# A minibinder against carnitine operon protein CaiE

The surface that this minibinder covered on CaiE, a carnitine operon protein from Alphaproteobacteria, was built largely of loops and strands. Small residues and exposed hydrophobic side chains formed a nonpolar patch, with positively charged groups alongside.

Target sequence: MSNPVKPYLGVMPVIEEDVFIADTAAVIGNVKIGSESSVWYNCVIRGDAGSFIEIGERVNIQDGTVIHINGPREDGSTHMPTIIGSDITIGHSALIHACTLESECFIGMRSVVLDGAIVETGAMVAAGAVVSPGKVVKSGELWAGIPAKPLRKLREEELNYWPESVRTYCLLAANHIKSGNSKS

Starting binder, 68 residues: SLSEEMSEYLAMMRQFVPDAKANPFLNAEDLKGLKEMFLERVAEMEAEGAVLSPEHKQAVVEIAEGFQ

Co-folded model of the target and the binder:
Amino acid sequence: MSNPVKPYLGVMPVIEEDVFIADTAAVIGNVKIGSESSVWYNCVIRGDAGSFIEIGERVNIQDGTVIHINGPREDGSTHMPTIIGSDITIGHSALIHACTLESECFIGMRSVVLDGAIVETGAMVAAGAVVSPGKVVKSGELWAGIPAKPLRKLREEELNYWPESVRTYCLLAANHIKSGNSKS
Amino acid sequence: SLSEEMSEYLAMMRQFVPDAKANPFLNAEDLKGLKEMFLERVAEMEAEGAVLSPEHKQAVVEIAEGFQ
Repeated sequence: MSNPVKPYLGVMPVIEEDVFIADTAAVIGNVKIGSESSVWYNCVIRGDAGSFIEIGERVNIQDGTVIHINGPREDGSTHMPTIIGSDITIGHSALIHACTLESECFIGMRSVVLDGAIVETGAMVAAGAVVSPGKVVKSGELWAGIPAKPLRKLREEELNYWPESVRTYCLLAANHIKSGNSKS
Repeated sequence: SLSEEMSEYLAMMRQFVPDAKANPFLNAEDLKGLKEMFLERVAEMEAEGAVLSPEHKQAVVEIAEGFQ
């Protein structure tokens, strides 16, 4: 099996020692990943094209998720990085592209968050939703649909859900490491 | 074209409906809200000049019923 952690033009991902990275993932180039985060099977996190990806602590990036950036444009405009805070669940098969996910938000499976969008602390993107470029998913809101729009305020049980989801995935990741499933 | 844009949108919504129905956080009231948002978007595209073919009209009915 090839090493899931790969350089791009001499730049190697900087990954904390306790991060679980599945052996079928690809983590490439200018990427930082903080303590207790996890990158699940078949994920692609690609920090090339003249920009970067920062991922904080206790972020679970579930199976099949793609995280990428936007590089320099024809007009010479600057790149758009992807910046992901801490204590975040990113559900299976999400597409996170050149956007900002603030700490303590929740990204539903099969959702898409596009260039320049911001998902604020305490916000939730529902499964399958497509957050259009530049939109701000505000704290306390559930955004859903295609294109995603505010559906309603989050319920109390939803606000309590992602700390539990984060803790669960931290435990799962530790058990996958104990089982010899993480490669570096 | 506006016709191609409508076709692409409806194809995406066909896939979205089962995902929304399987989501444990979305109850019946939420699905009703999603149905309303969908119908509003179709109406917006019509107001922008999209003309719905018979195939488009049938897909709109299928998707709307899928949220029930």

All structures and binding effects described here were model predictions, and experiments might tell a different story.

At the start, the binder's first helix gathered around target I146, its second helix lay across target L151, and the connecting loop set binder F25 against target E158 and Y161. Each mutant was made from the running best, initially the starting design, and compared with it.

## L34D

Binder L34, in the second helix, rested against target A144 and L151. With aspartate in its place, predicted affinity was far lower. No reliable pose emerged, probably because burying a carboxylate against nonpolar side chains would strip away its water without supplying a partner.

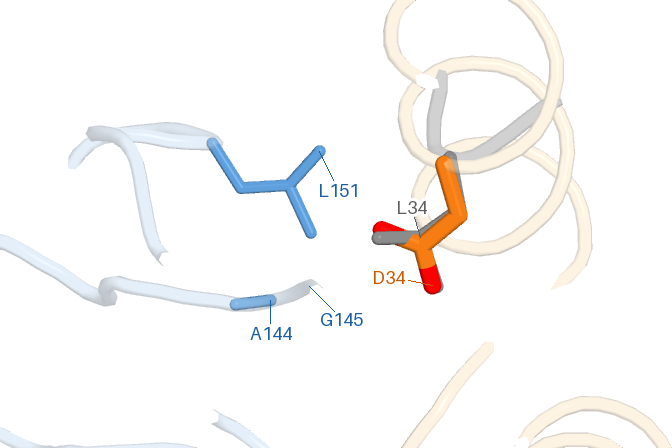
L34D overlaid on the earlier pose near target A144, G145 and L151, with the old side chain gray, the new one orange and target residues blue. The close-ups each come from a single predicted structure, whose polar contacts are dashed; the text counts only contacts that most of the models share.

## L26I/M37V

This mutant altered binder L26, a loop residue that grazed target L142 and L151, and M37, which met target K149 from the second helix. It underperformed in silico and could not be placed with confidence. Both new side chains branch close to the backbone and may have fitted less easily, but their effects could not be separated.

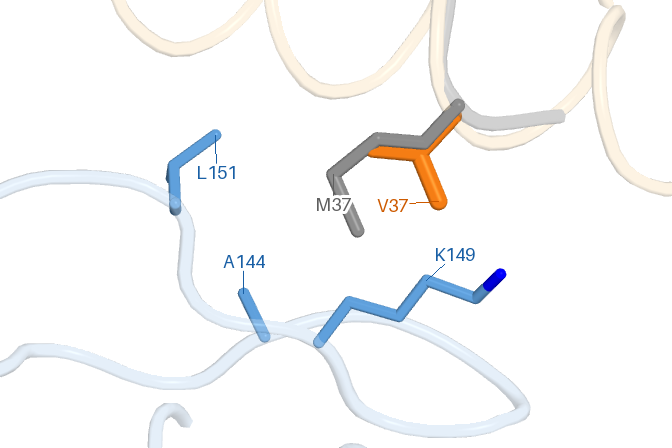
M37V with target A144, K149 and L151.

## Y9T

In the first helix, binder Y9 lay against target I146 and hydrogen-bonded to its backbone. Substituting threonine was predicted to impair binding. The pose became uncertain; although threonine retained a hydroxyl, it presumably lacked both the reach for that bond and the ring's packing surface.

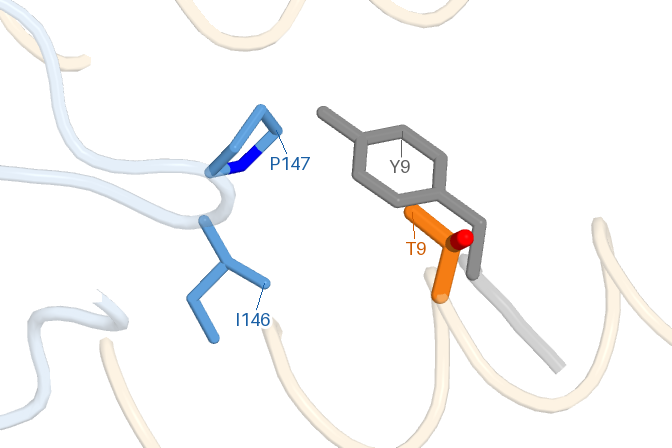
Y9T beside target I146 and P147.

## L26W

Binder L26, in light contact with target L142 and L151, was next changed alone to tryptophan. Predicted affinity decreased. The model settled on no dependable arrangement, suggesting that this loosely contacting loop position had no room for a large indole ring.

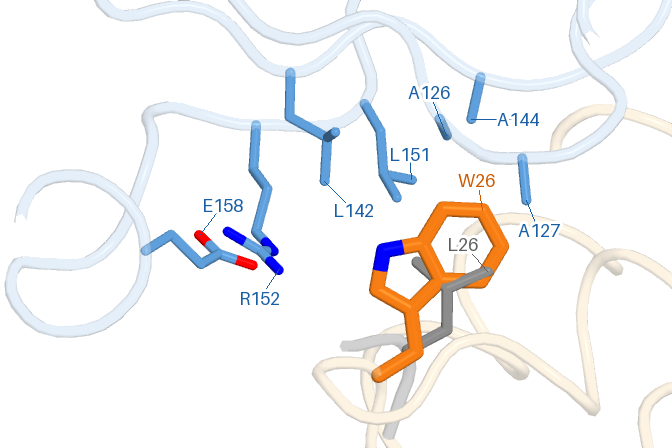
L26W among target residues including A126, L142, A144 and L151.

## E48D

Binder E48, in the second helix, had no persistent contact with the target. Shortening it to aspartate was predicted to be harmless, and the running best stood. D48 also stayed clear of the target, so a change that preserved charge probably had little to disturb.

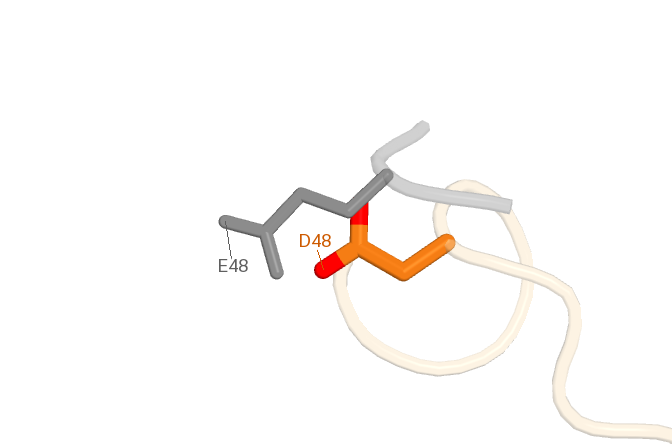
E48D, with no target residue near enough to be drawn.

## D30W

From the second helix, binder D30 pressed against target L151 and R152 and formed salt bridges with R152 and R155. Tryptophan here made predicted affinity fall sharply. No trustworthy pose remained, plausibly because the substitution both removed the charge that complemented the arginines and added considerable bulk.

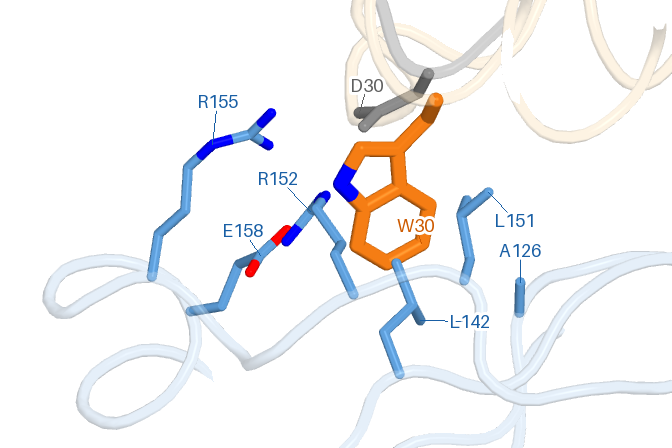
D30W overlaid on the earlier pose, with target residues including L151, R152 and R155.

## G33Y

Binder G33, in the second helix, only brushed target L151. The tyrosine mutant underperformed the running best in silico, and its placement was unresolved. Replacing glycine often steadies a helix, but a ring this large may have crowded the target.

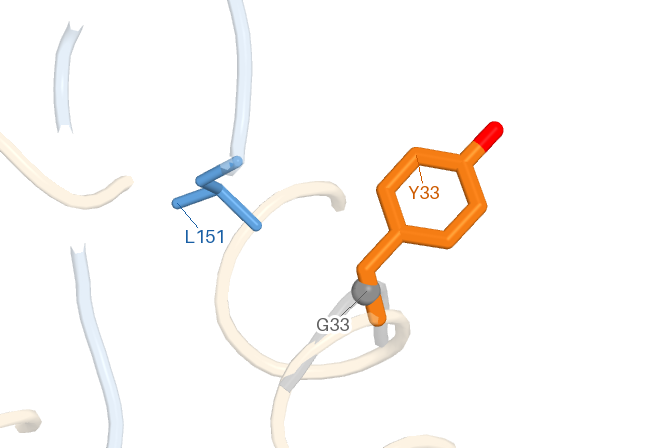
G33Y next to target L151.

## D30V

Valine was then tried at binder D30, the salt-bridge partner of target R152 and R155. It was predicted to be very harmful, and no convincing complex was found. Since valine is small, bulk alone seemed unlikely to explain this position's sensitivity; like tryptophan, it offered the arginines no side-chain oxygen.

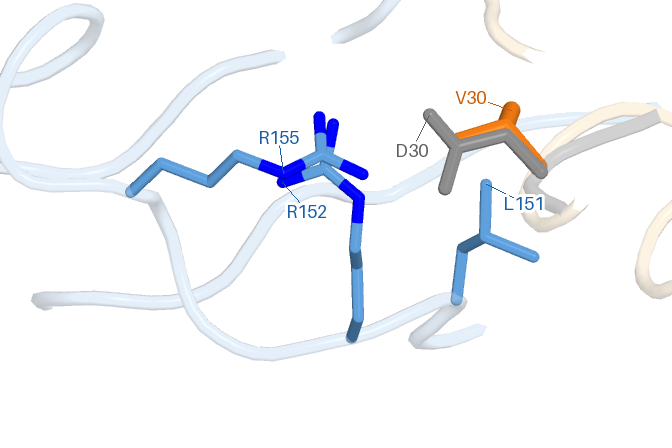
D30V superimposed on the earlier pose beside target L151, R152 and R155.

## Y9A/D19P

Two residues of the binder's first helix changed together: Y9, which held target I146, and D19, which formed a salt bridge with target R110. Predicted affinity was lower, with no well-defined pose. Alanine removed the ring and hydroxyl, while proline removed a charge and constrained the backbone, so either could have been responsible.

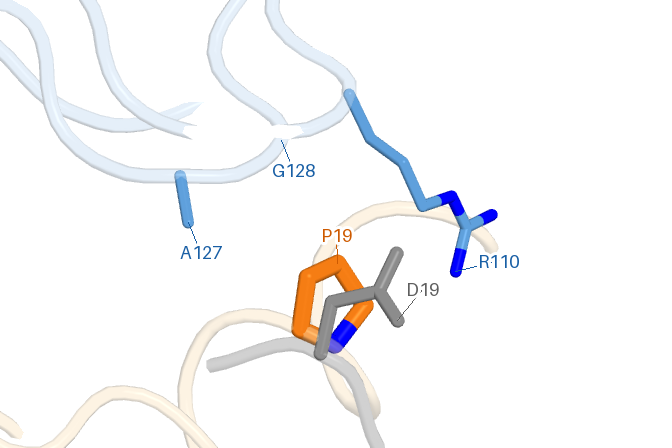
D19P with target R110, A127 and G128.

## N27D

Binder N27, in the loop, made glancing contact with target R155. Conversion to aspartate left predicted affinity about the same, and the substitution was not kept. D27 did form a salt bridge with R155, but an exposed ion pair may barely repay the cost of displacing water.

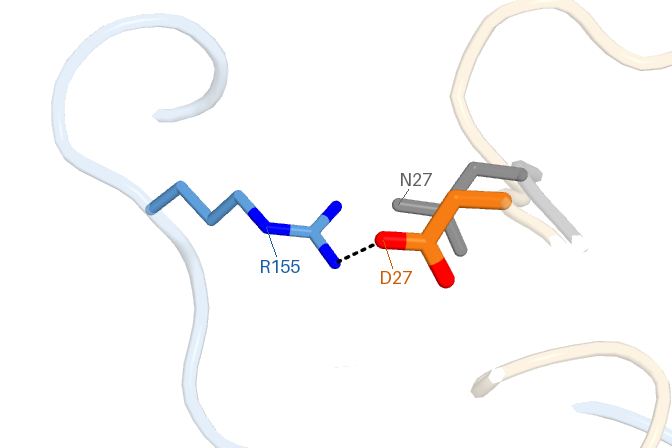
N27D near target R155.

## D30Q/R41W

Glutamine replaced binder D30, the partner of target R152 and R155, while tryptophan replaced R41, which leaned on target P147 from the second helix. The mutant performed about as well as the running best in silico and was not adopted.

Its pose, however, was different. Q30 had no lasting target contact, and W41 lay against target A144 and G145. The new packing may have offset the lost salt bridges, so the result did not show that glutamine alone would be tolerated.

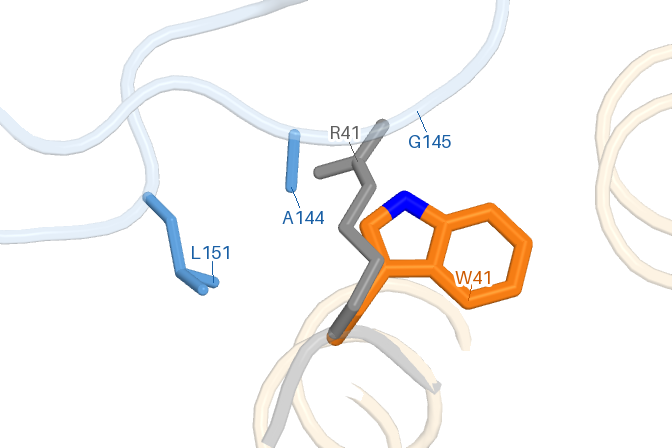
R41W near target A144, G145 and L151, with the old binder overlaid on the new pose.

## N23D

Binder N23, in the loop, skimmed target A127. Aspartate was predicted to improve binding, and this mutant became the running best.

D23 settled against A127 and hydrogen-bonded to its backbone. Elsewhere, binder D19 gained contact with target G128, and binder F25 with target F106 and M124. A carboxylate is a good acceptor for a backbone amide, and this anchor probably seated the loop and its neighbours more closely.

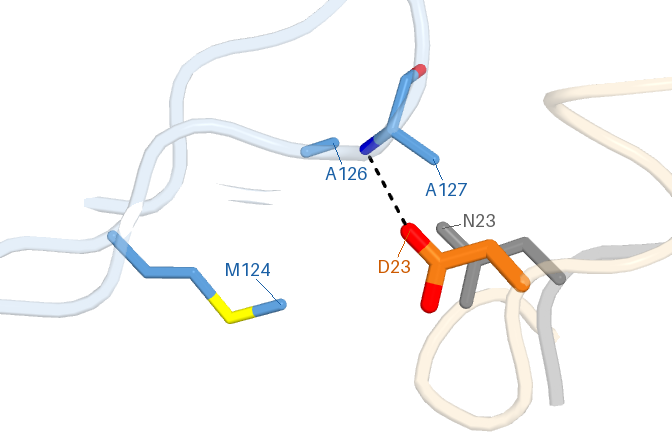
N23D with target M124, A126 and A127.

## R41E

In the design carrying N23D, binder R41 scarcely reached target P147. Reversing its charge with glutamate made no appreciable difference to predicted affinity, and arginine was retained. E41 formed a salt bridge with target K149, perhaps too peripheral to contribute much.

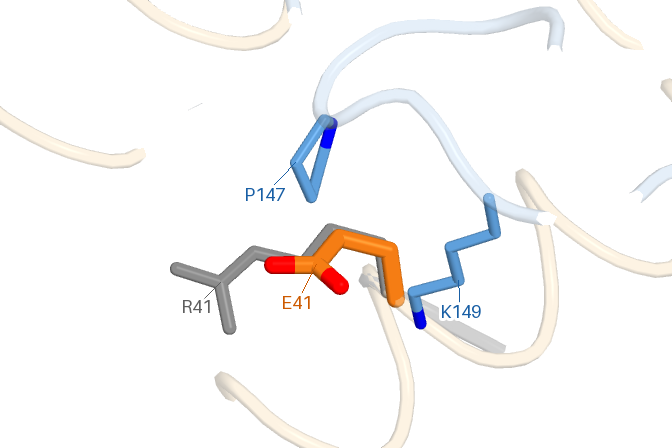
R41E beside target P147 and K149.

## L34A

Binder L34, still resting on target A144 and L151, was trimmed to alanine. The substitution was predicted to be harmless but was not carried forward. A34 kept only a faint contact with L151, while binder L26 gained packing against target L142, possibly in compensation. The earlier aspartate penalty therefore seemed to reflect added charge more than lost size.

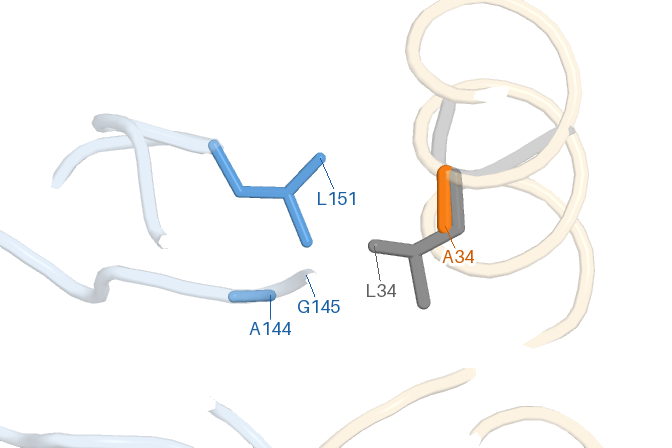
L34A with target A144, G145 and L151.

## N27D in the presence of N23D

Binder N27, still at the fringe of target R155, was again changed to aspartate. This time predicted affinity increased, and the running best now carried N23D/N27D.

D27 formed the same salt bridge with R155 as before, so that contact alone did not explain the difference. One possibility was that a loop anchored by D23 held the carboxylate in place, making the pairing more profitable.

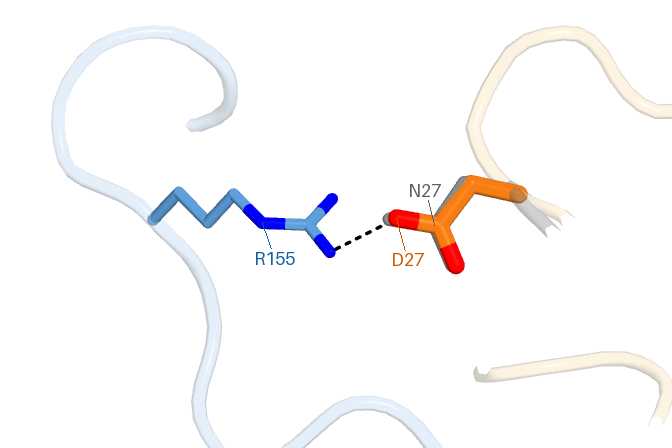
N27D facing target R155.

## D30E/M37L

Binder D30 now lay against target L151 and R152, with a salt bridge to the latter, and binder M37 touched target K149. With glutamate and leucine in their respective places, predicted affinity decreased greatly, and no credible pose was obtained. Glutamate's extra methylene may have misplaced an otherwise suitable charge, although a contribution from M37L could not be excluded.

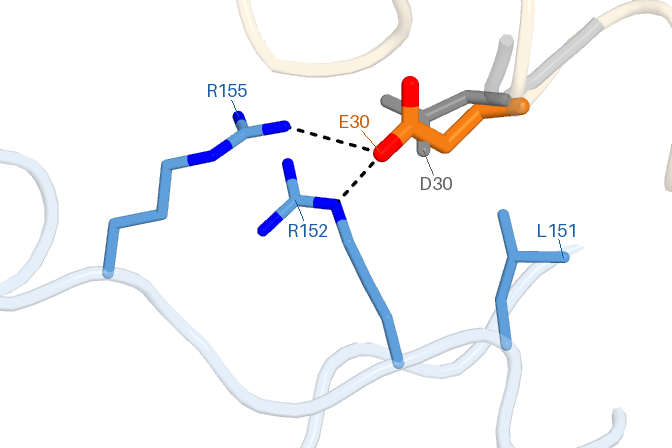
D30E with target L151, R152 and R155.

## F25L

In the loop, binder F25 nestled among target F106, M124, E158 and Y161, and its backbone hydrogen-bonded to target R152. Leucine left predicted affinity essentially unchanged, so phenylalanine stayed. L25 lost the F106 contact but preserved the rest, suggesting that a sizeable hydrophobic group sufficed without being aromatic.

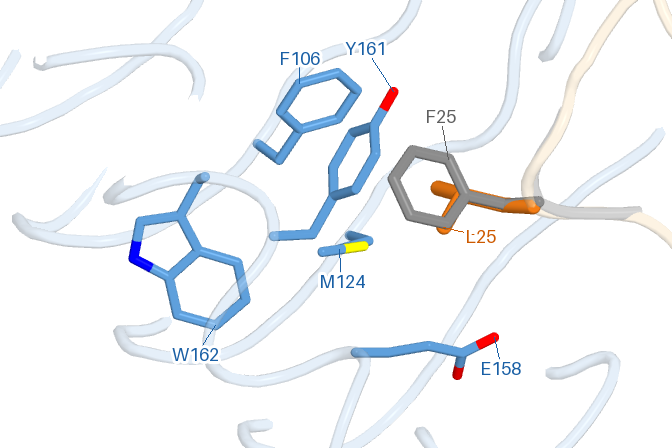
F25L among target F106, M124, E158, Y161 and W162.

## L2K/G33T

Lysine replaced binder L2, a first-helix residue with no stable target contact, and threonine replaced binder G33, which lightly touched target L151. The mutant outperformed the running best in silico and took its place.

T33 packed against L151, K2 made no regular contact, and binder M37 lost its contact with target K149. Threonine plausibly filled a gap too small for tyrosine. Neither substitution was tested alone, however, so an indirect benefit from L2K remained possible.

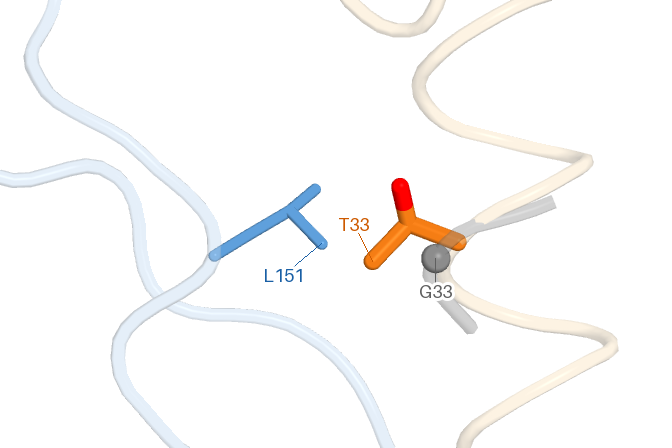
G33T against target L151.

## The combined design: L2K/N23D/N27D/G33T

The best design overall had this sequence: SKSEEMSEYLAMMRQFVPDAKADPFLDAEDLKTLKEMFLERVAEMEAEGAVLSPEHKQAVVEIAEGFQ

Its predicted affinity was far higher than that of the starting binder, and its interface was modelled with confidence.

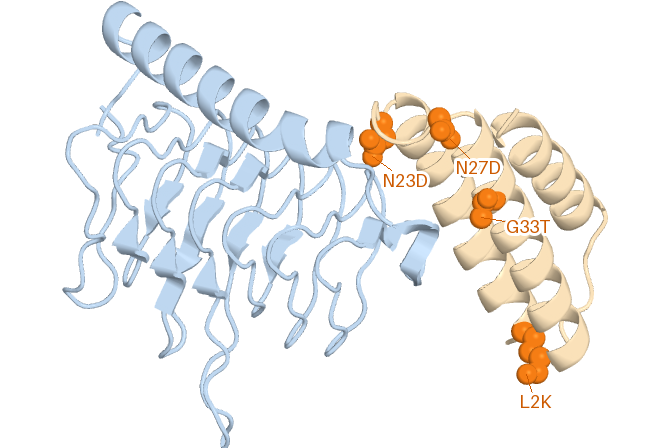
The whole final complex, with the target pale blue, the binder pale orange and side chains that differ from the start as orange spheres.

## What the predictions favored for CaiE

The predictions favored nonpolar packing supported by precisely placed carboxylates. In the binder loop, D23 engaged the backbone of target A127, and D27 paired with target R155, a predicted benefit seen only once D23 was present. Binder D19 paired with target R110, and binder D30 with target R152. Position 30 appeared especially demanding, since its only tolerated replacement came with a second substitution and a different pose. Additional salt bridges did not automatically raise predicted affinity, as R41E showed.

The nonpolar contacts centred on target I146 and L151. Binder M12, M13 and F16 covered I146, although they were never varied. Tyrosine was preferred to threonine at binder position 9, even though it was not among the final contacts. Position 25 accepted phenylalanine or leucine, and position 34 leucine or alanine. At position 33, the small threonine reached target L151 as part of a favorable pair of substitutions.

The changes to avoid, according to the predictions, were a negative charge at binder position 34, hydrophobic replacements for D30, large rings at positions 26 and 33, and shortening of Y9. The favored binder kept its packing side chains within the available space and offered short acidic groups to the target's arginines and exposed backbone.